A phenylalanine projects from a hydrophobic helix near the start of the target, a spore coat protein from Caldanaerobacter. Around it lies a mostly helical site, which a four-helix minibinder of 91 residues covers. Every structure and outcome here is computed, with effects judged from how a predicted interface is rated and nothing measured at the bench.

Target sequence: MCRVSCIFFIFMRILKLKLTKRRRRMMQLSTKELLYLDDILTMQQNMTKTLNDYATRCQDPQLKALCQNLANRCQNNFNSLIRHLS

Starting binder: SPDDAAAAAQYVAVIESIMGPMIDAMERHARRRGNKAAEAKVAEIREEARAIVEELRKLPKEELREILEQFAEELGSSEYMEDFAQILASL

Predicted starting complex, target first:
Amino acid sequence: MCRVSCIFFIFMRILKLKLTKRRRRMMQLSTKELLYLDDILTMQQNMTKTLNDYATRCQDPQLKALCQNLANRCQNNFNSLIRHLS
Amino acid sequence: SPDDAAAAAQYVAVIESIMGPMIDAMERHARRRGNKAAEAKVAEIREEARAIVEELRKLPKEELREILEQFAEELGSSEYMEDFAQILASL
């Protein structure tokens, strides 16, 4: 099977198969939802910091551009979540 | 080329820098909830992620780049954030 796409899809499938699926409402926040949103915000912030660090240190131009793109996407996710909480 | 192996290792490290924080978030959430079954599931996910990384180390730079490009597309999608929130909510 396709190696490139399979590895990412396998990882996401493992996450979904190991965990209970449930309906969620991002627009309605309970105490439980605030806890996992805090975890997601921390995750996006850590990814942004790490990816920016890689972008400054890597010499491969294609990887550098990808790290910058990834960091920007993580930052946008963080900002979007903050806006929903405000 | 010998420099391709060094570049491939850097691509794997960047991929790990995405996978790791996702697993860390699941672990932190499960621990904060005191859910021992969820903690065990996250430990299994961490072991499976290590197996995935070992497979990534076998891939050439060009394939690793394509994987990382797919990660960038997924991280920029609203479906990814909703799916991950759903995973955390299940812990």

Each mutant is built on the current lead, initially the starting binder, and compared with it.

## Mutant 1

The binder's Met22 changes to Val, Glu44 to Asp, Glu48 to Ile and Glu74 to Leu, and predicted affinity falls. In helix 1, Met22 lies against target Phe11, Leu15, Met43 and Met47, whereas the shorter valine reaches only Phe11 and Met43. Position 48 loses target Ile14, position 74 trades target Phe8 for Ile14, and the binder shifts, so no single cause can be assigned.

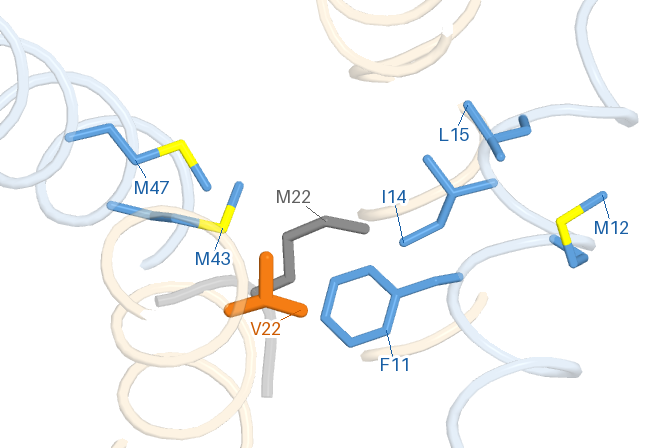
Met22 to Val, with the old side chain gray, the new one orange, and target residues including Phe11, Leu15, Met43 and Met47 blue. Each close-up shows one of several predicted models, with close polar atoms joined by dashes; the text counts only contacts that most of the models share.

## Mutant 2

With Gln10 to Ala, Val14 to Leu, Glu63 to Phe and Leu68 to Arg, predicted affinity falls sharply. The binder can no longer be placed reliably. Its Val14 normally nestles against target Tyr54, Leu63 and Cys67, and its Leu68 against target Leu66 and Leu70. Extra bulk or charge may disrupt this nonpolar patch.

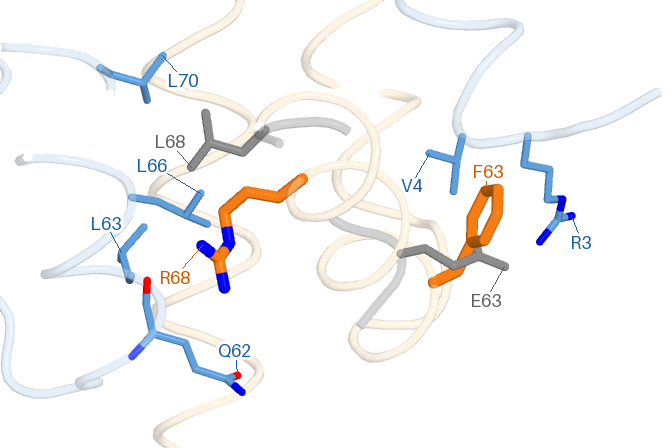
Glu63 to Phe and Leu68 to Arg, laid onto the earlier pose near target Val4, Leu66 and Leu70.

## Mutant 3

Tyr11 to Gln, Ile23 to Val, Arg32 to Glu and Gln70 to Asp bring a large fall in predicted affinity. No dependable binding arrangement emerges. The mutant gives up the ring that rests on target Asp60 and Leu63, and puts an acid where Arg32 pairs with target Asp38 and Asp39. Lost packing and repulsion could both contribute.

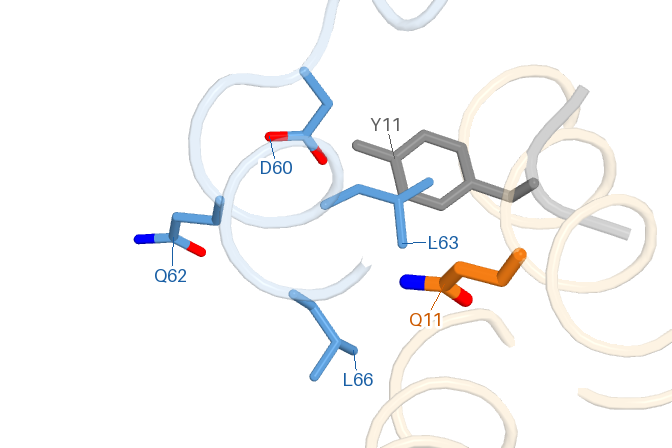
Tyr11 to Gln near target Asp60, Gln62 and Leu63.

## Mutant 4

His29 to Arg leaves predicted affinity about the same. The helix 1 histidine touches target Leu35 and Tyr36 and hydrogen-bonds to Asp39. Arginine keeps only Tyr36, which suggests that the hydrogen bond is dispensable.

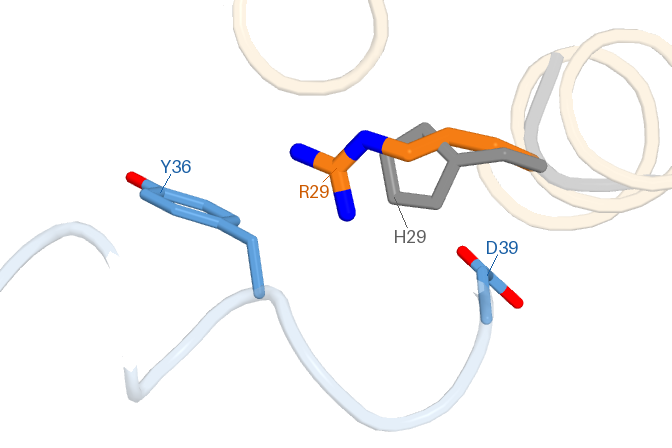
His29 to Arg near target Tyr36 and Asp39, with the old binder laid onto the new pose.

## Mutant 5

When Met81 becomes Val, predicted affinity holds steady. The smaller helix 4 side chain loses target Gln44 but still meets Asn77 and Leu81 of the target, apparently enough packing here.

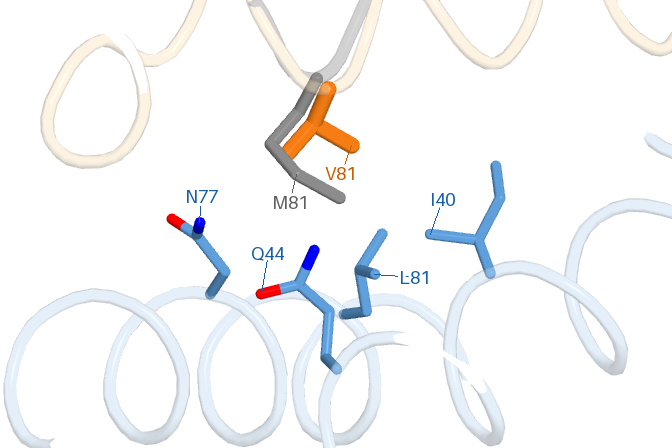
Met81 to Val beside target Gln44, Asn77 and Leu81.

## Mutant 6

Gln86 to Arg makes little difference to predicted affinity. This helix 4 residue moves from target Arg24 to target Leu19, exchanging partners with no evident benefit.

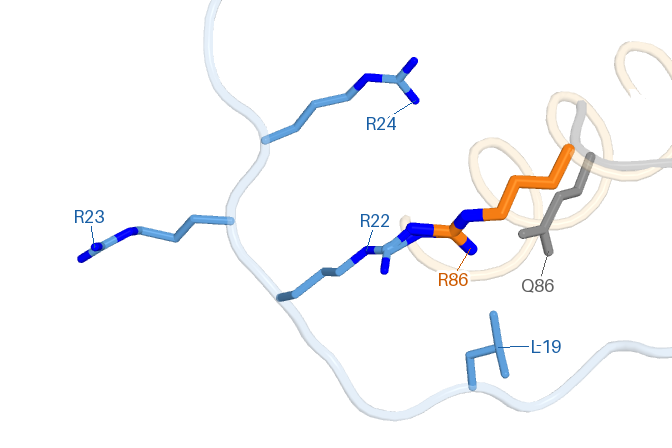
Gln86 to Arg near target Leu19 and Arg24.

## Mutant 7

After Arg32 changes to Gly, predicted affinity is essentially unchanged. The salt bridges from this position to target Asp38 and Asp39 vanish, and the binder shifts. Its Arg28, which pairs with the same acids, may make Arg32 redundant.

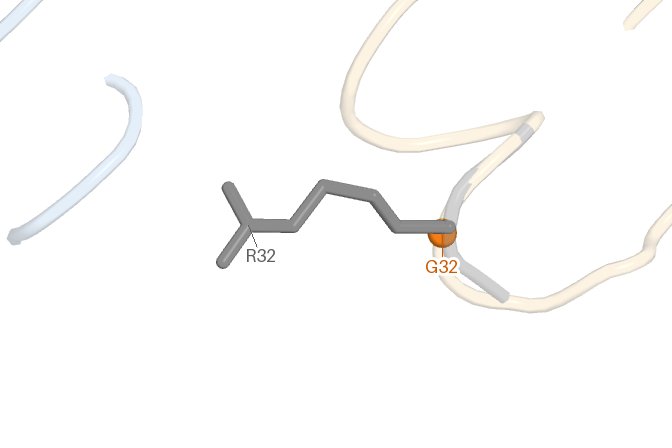
Arg32 to Gly, with the old binder laid onto the new pose and no target residue close enough to draw.

## Mutant 8

Lys41 changes to Asp, and predicted affinity rises. From helix 2, the lysine only grazes Lys18 in a target loop, and the aspartate grazes Lys18 and Leu19. Packing explains little, but replacing a positive charge with a negative one beside a basic stretch plausibly turns repulsion into attraction. This mutant becomes the current lead.

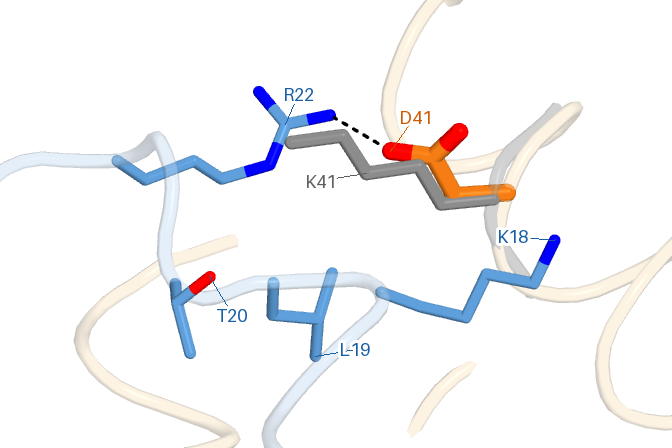
Lys41 to Asp near target Lys18, Leu19 and Arg22.

## Mutant 9

With Gln70 to Asn, Leu75 to Met, Met81 to Leu and Gln86 to Glu, predicted affinity rises. In helix 3, Asn70 settles against target Ser5, while Met75 adds target Phe8 and keeps both the Leu70 contact and a backbone hydrogen bond to Asn77. Binder Leu81 stays on target Asn77, and Glu86 lies at the fringe of target Arg23 and Arg24, where its charge may help. The effects cannot be separated, and all four substitutions join Asp41 in the current lead.

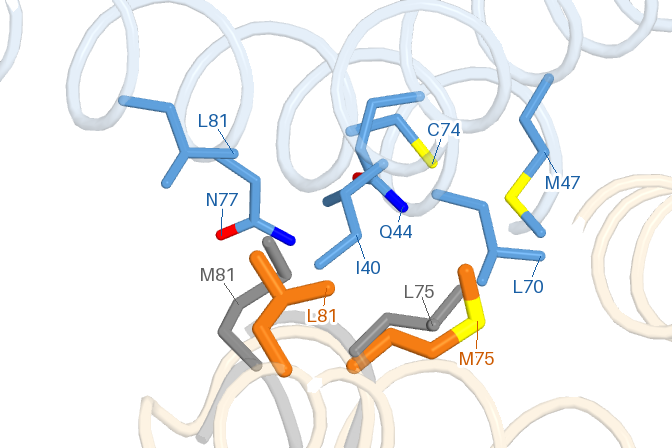
Leu75 to Met and Met81 to Leu near target Met47, Leu70 and Asn77.

## Mutant 10

His29 to Arg, now made in the updated lead, leaves predicted affinity level. Arginine again retains target Tyr36 while giving up Leu35 and the hydrogen bond to Asp39, so the tolerance holds in both backgrounds.

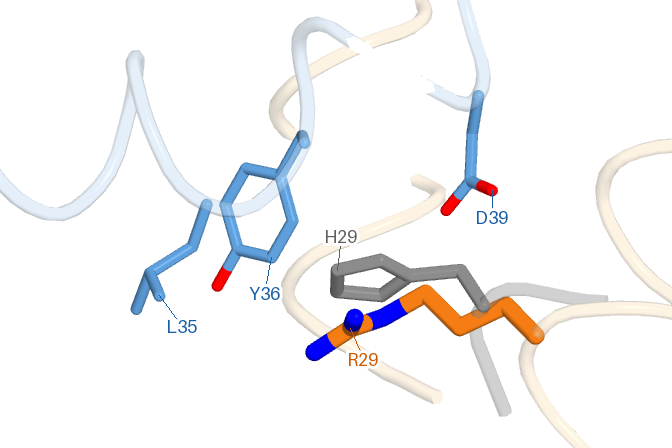
His29 to Arg beside target Leu35, Tyr36 and Asp39.

## Mutant 11

Glu63 to Ala, Met75 to Phe, Tyr80 to Phe and Leu81 to Met are combined, and predicted affinity falls steeply. Ala63 loses target Val4, and Phe75 leaves target Phe8, Leu70 and Asn77 for Met47 and Cys74. Binder Tyr80 contacts target Phe8 and hydrogen-bonds to Gln44, but phenylalanine, lacking the hydroxyl, does neither. Any of these losses could matter, although Met81 gains target Gln44.

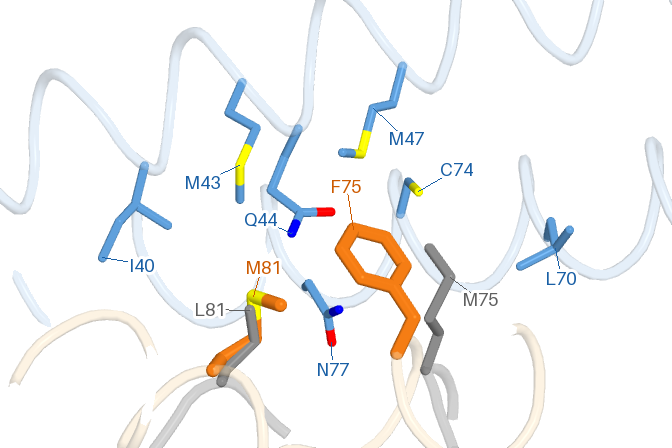
Met75 to Phe and Leu81 to Met near target Gln44, Met47, Cys74 and Asn77.

## Mutant 12

Under Arg28 to Lys, Asp41 to His, Glu69 to Tyr and Glu86 to Asp, predicted affinity falls. Lys28 preserves the salt bridges to target Asp38 and Asp39, and Tyr69 stays on target Leu66. His41, however, loses target Lys18, which Asp41 contacts in the current lead. Removing that acid is a likely contributor, given mutant 8.

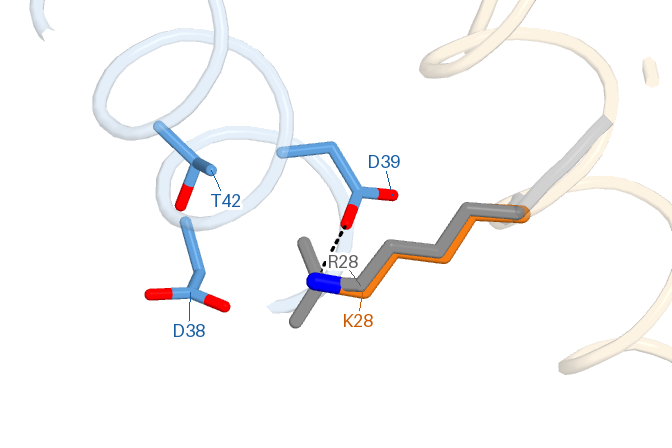
Arg28 to Lys beside target Asp38, Asp39 and Thr42.

## Mutant 13

Met22 changes to Ile alone, and predicted affinity falls. Isoleucine still meets target Phe11, Met43 and Met47, but binder Glu48 and Ile52 lose target Ile14, and binder Tyr80 loses target Phe8. A side chain branched near the backbone may fit less easily than flexible methionine and disturb the surrounding packing.

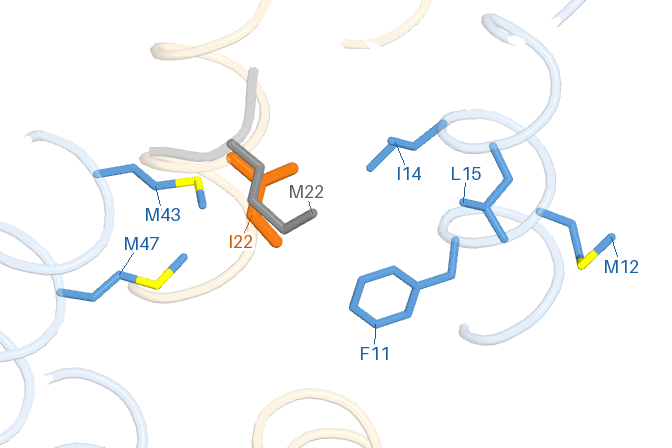
Met22 to Ile among target Phe11, Met43 and Met47.

## Mutant 14

Tyr11 to Phe, Ile18 to Thr, Arg28 to Met and Leu88 to Gly produce a large fall in predicted affinity. Position 11 loses its hydrogen bond to the backbone of target Leu63, and Thr18 leaves target Leu70 for Met47. Met28 cannot form salt bridges, and Gly88 has no side chain to lay against target Tyr36 and Ile40. The binder shifts, probably through the combined damage.

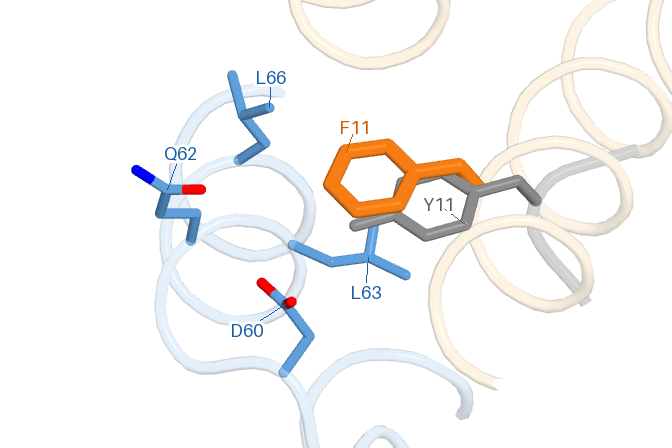
Tyr11 to Phe near target Asp60, Leu63 and Leu66.

## Mutant 15

With Asp41 to Ala, Gly76 to Asp, Tyr80 to Phe and Glu86 to Asp, predicted affinity falls. In a shifted pose, Asp76 pairs with target Arg73 and Asp86 with target Lys32. These new salt bridges apparently do not compensate for losses that include target Lys18 at position 41 and target Phe8 and Gln44 at position 80.

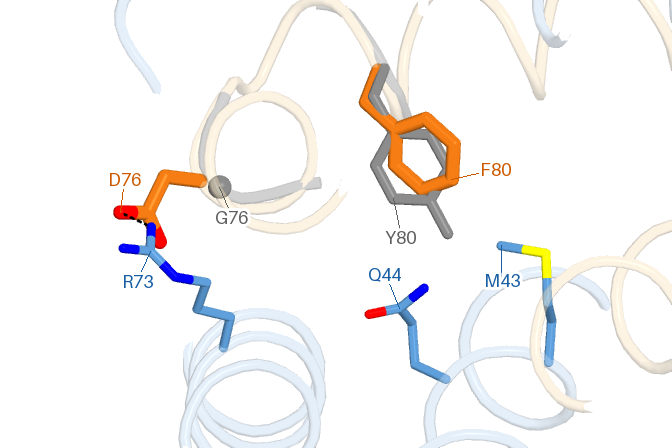
Tyr80 to Phe and Gly76 to Asp near target Met43, Gln44 and Arg73, with the old binder laid onto the new pose.

## Mutant 16

His29 becomes Tyr, Ile45 becomes Phe, Asn70 becomes Ser and Glu86 becomes Phe. Predicted affinity falls. The rings all find partners, with Phe45 adding target Phe11 and Ile14 to Leu15. Yet binder Ile23 and Glu48 lose those same added partners, perhaps through crowding. Ser70 also loses target Ser5, and Asp41 loses target Lys18.

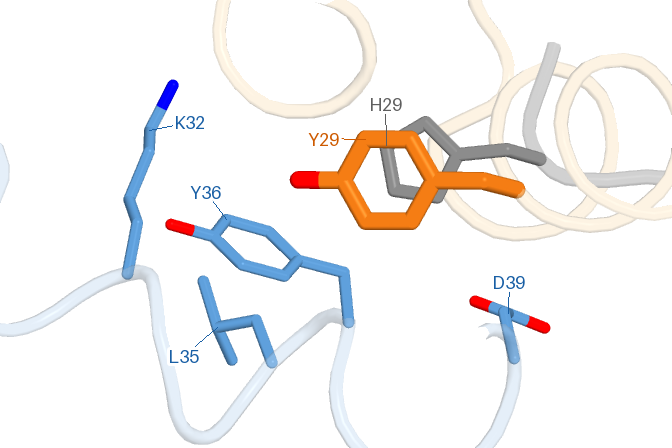
His29 to Tyr beside target Leu35, Tyr36 and Asp39.

## Mutant 17

Ala72 to Leu scarcely moves predicted affinity. The larger helix 3 side chain adds packing against target Asn69 and Arg73, but binder Leu68 and Met75 come away from target Leu70. Gains and losses seem to cancel.

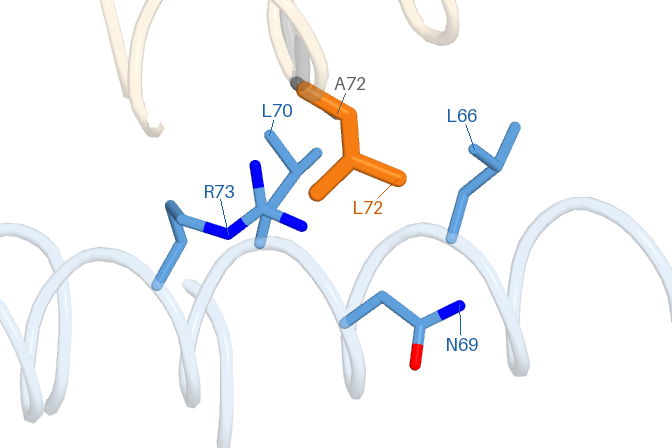
Ala72 to Leu near target Asn69, Leu70 and Arg73.

## Mutant 18

Met26 to Leu, Ile67 to Val, Ala72 to Glu and Phe84 to Met leave predicted affinity much as it is. Glu72 forms a salt bridge with target Arg73 in place of a backbone hydrogen bond. The other substitutions stay hydrophobic, which may explain their acceptance: Leu26 keeps target Leu15, Val67 keeps target Val4 and Ile7, and Met84 keeps target Met43.

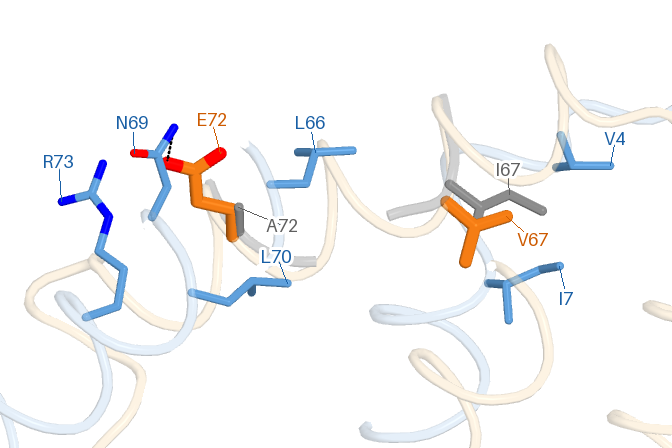
Ala72 to Glu and Ile67 to Val near target Val4, Ile7 and Arg73.

## Mutant 19

When Met22 changes to Tyr, Asp41 to Lys, Glu48 to Lys and Leu81 to Met, predicted affinity falls. Tyr22 adds target Leu15 and Met81 broadens its packing, but Lys41 now sits close to target Lys16. Repulsion would agree with mutant 8, though the bulky tyrosine and other substitutions are not tested separately.

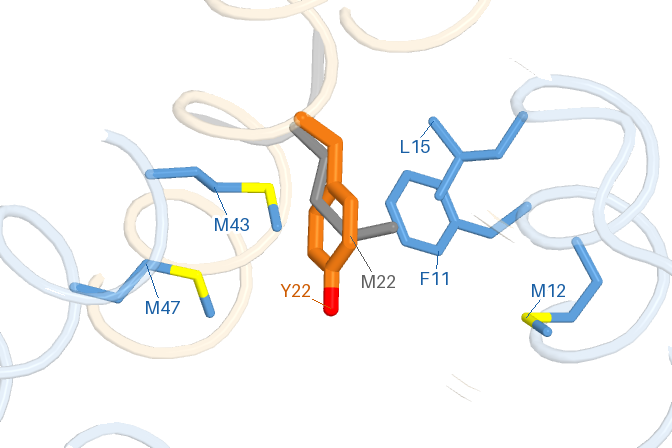
Met22 to Tyr among target Phe11, Leu15, Met43 and Met47.

## The resulting binder

The best design is mutant 9, which carries Lys41 to Asp, Gln70 to Asn, Leu75 to Met, Met81 to Leu and Gln86 to Glu. Its interface is confidently modelled, and its predicted affinity is far above that of the starting binder.

Final sequence: SPDDAAAAAQYVAVIESIMGPMIDAMERHARRRGNKAAEADVAEIREEARAIVEELRKLPKEELREILENFAEEMGSSEYLEDFAEILASL

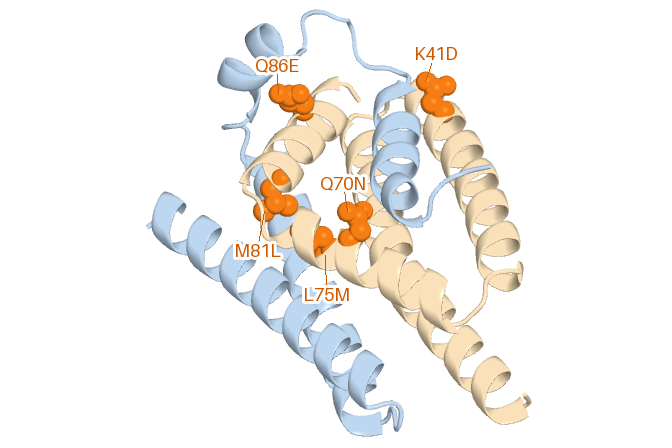
The final complex, with the target pale blue, the binder pale orange and the substituted side chains as orange spheres.

The predictions favor a broad hydrophobic face with complementary charges around it. Binder Met22 sits among target Phe11, Met43 and Met47, where methionine outperforms isoleucine. Binder Val14 and Leu68 cover the target's Leu63 to Leu70 patch, and Phe84 and Leu88 cover its Ile40 region. The clearest gain comes from an acid at binder position 41, facing target Lys18. Support for the binder's flexible Met75, polar Asn70, hydrogen-bonding Tyr11 and Tyr80, and positive charge at 28 comes only from grouped substitutions.

Binder positions 29, 32, 72, 81 and 86 tolerate the single substitutions tried. The predictions argue against branching near the backbone at 22 and lysine at 41 and, less certainly, against putting charge into the nonpolar patches or adding bulk that displaces existing contacts.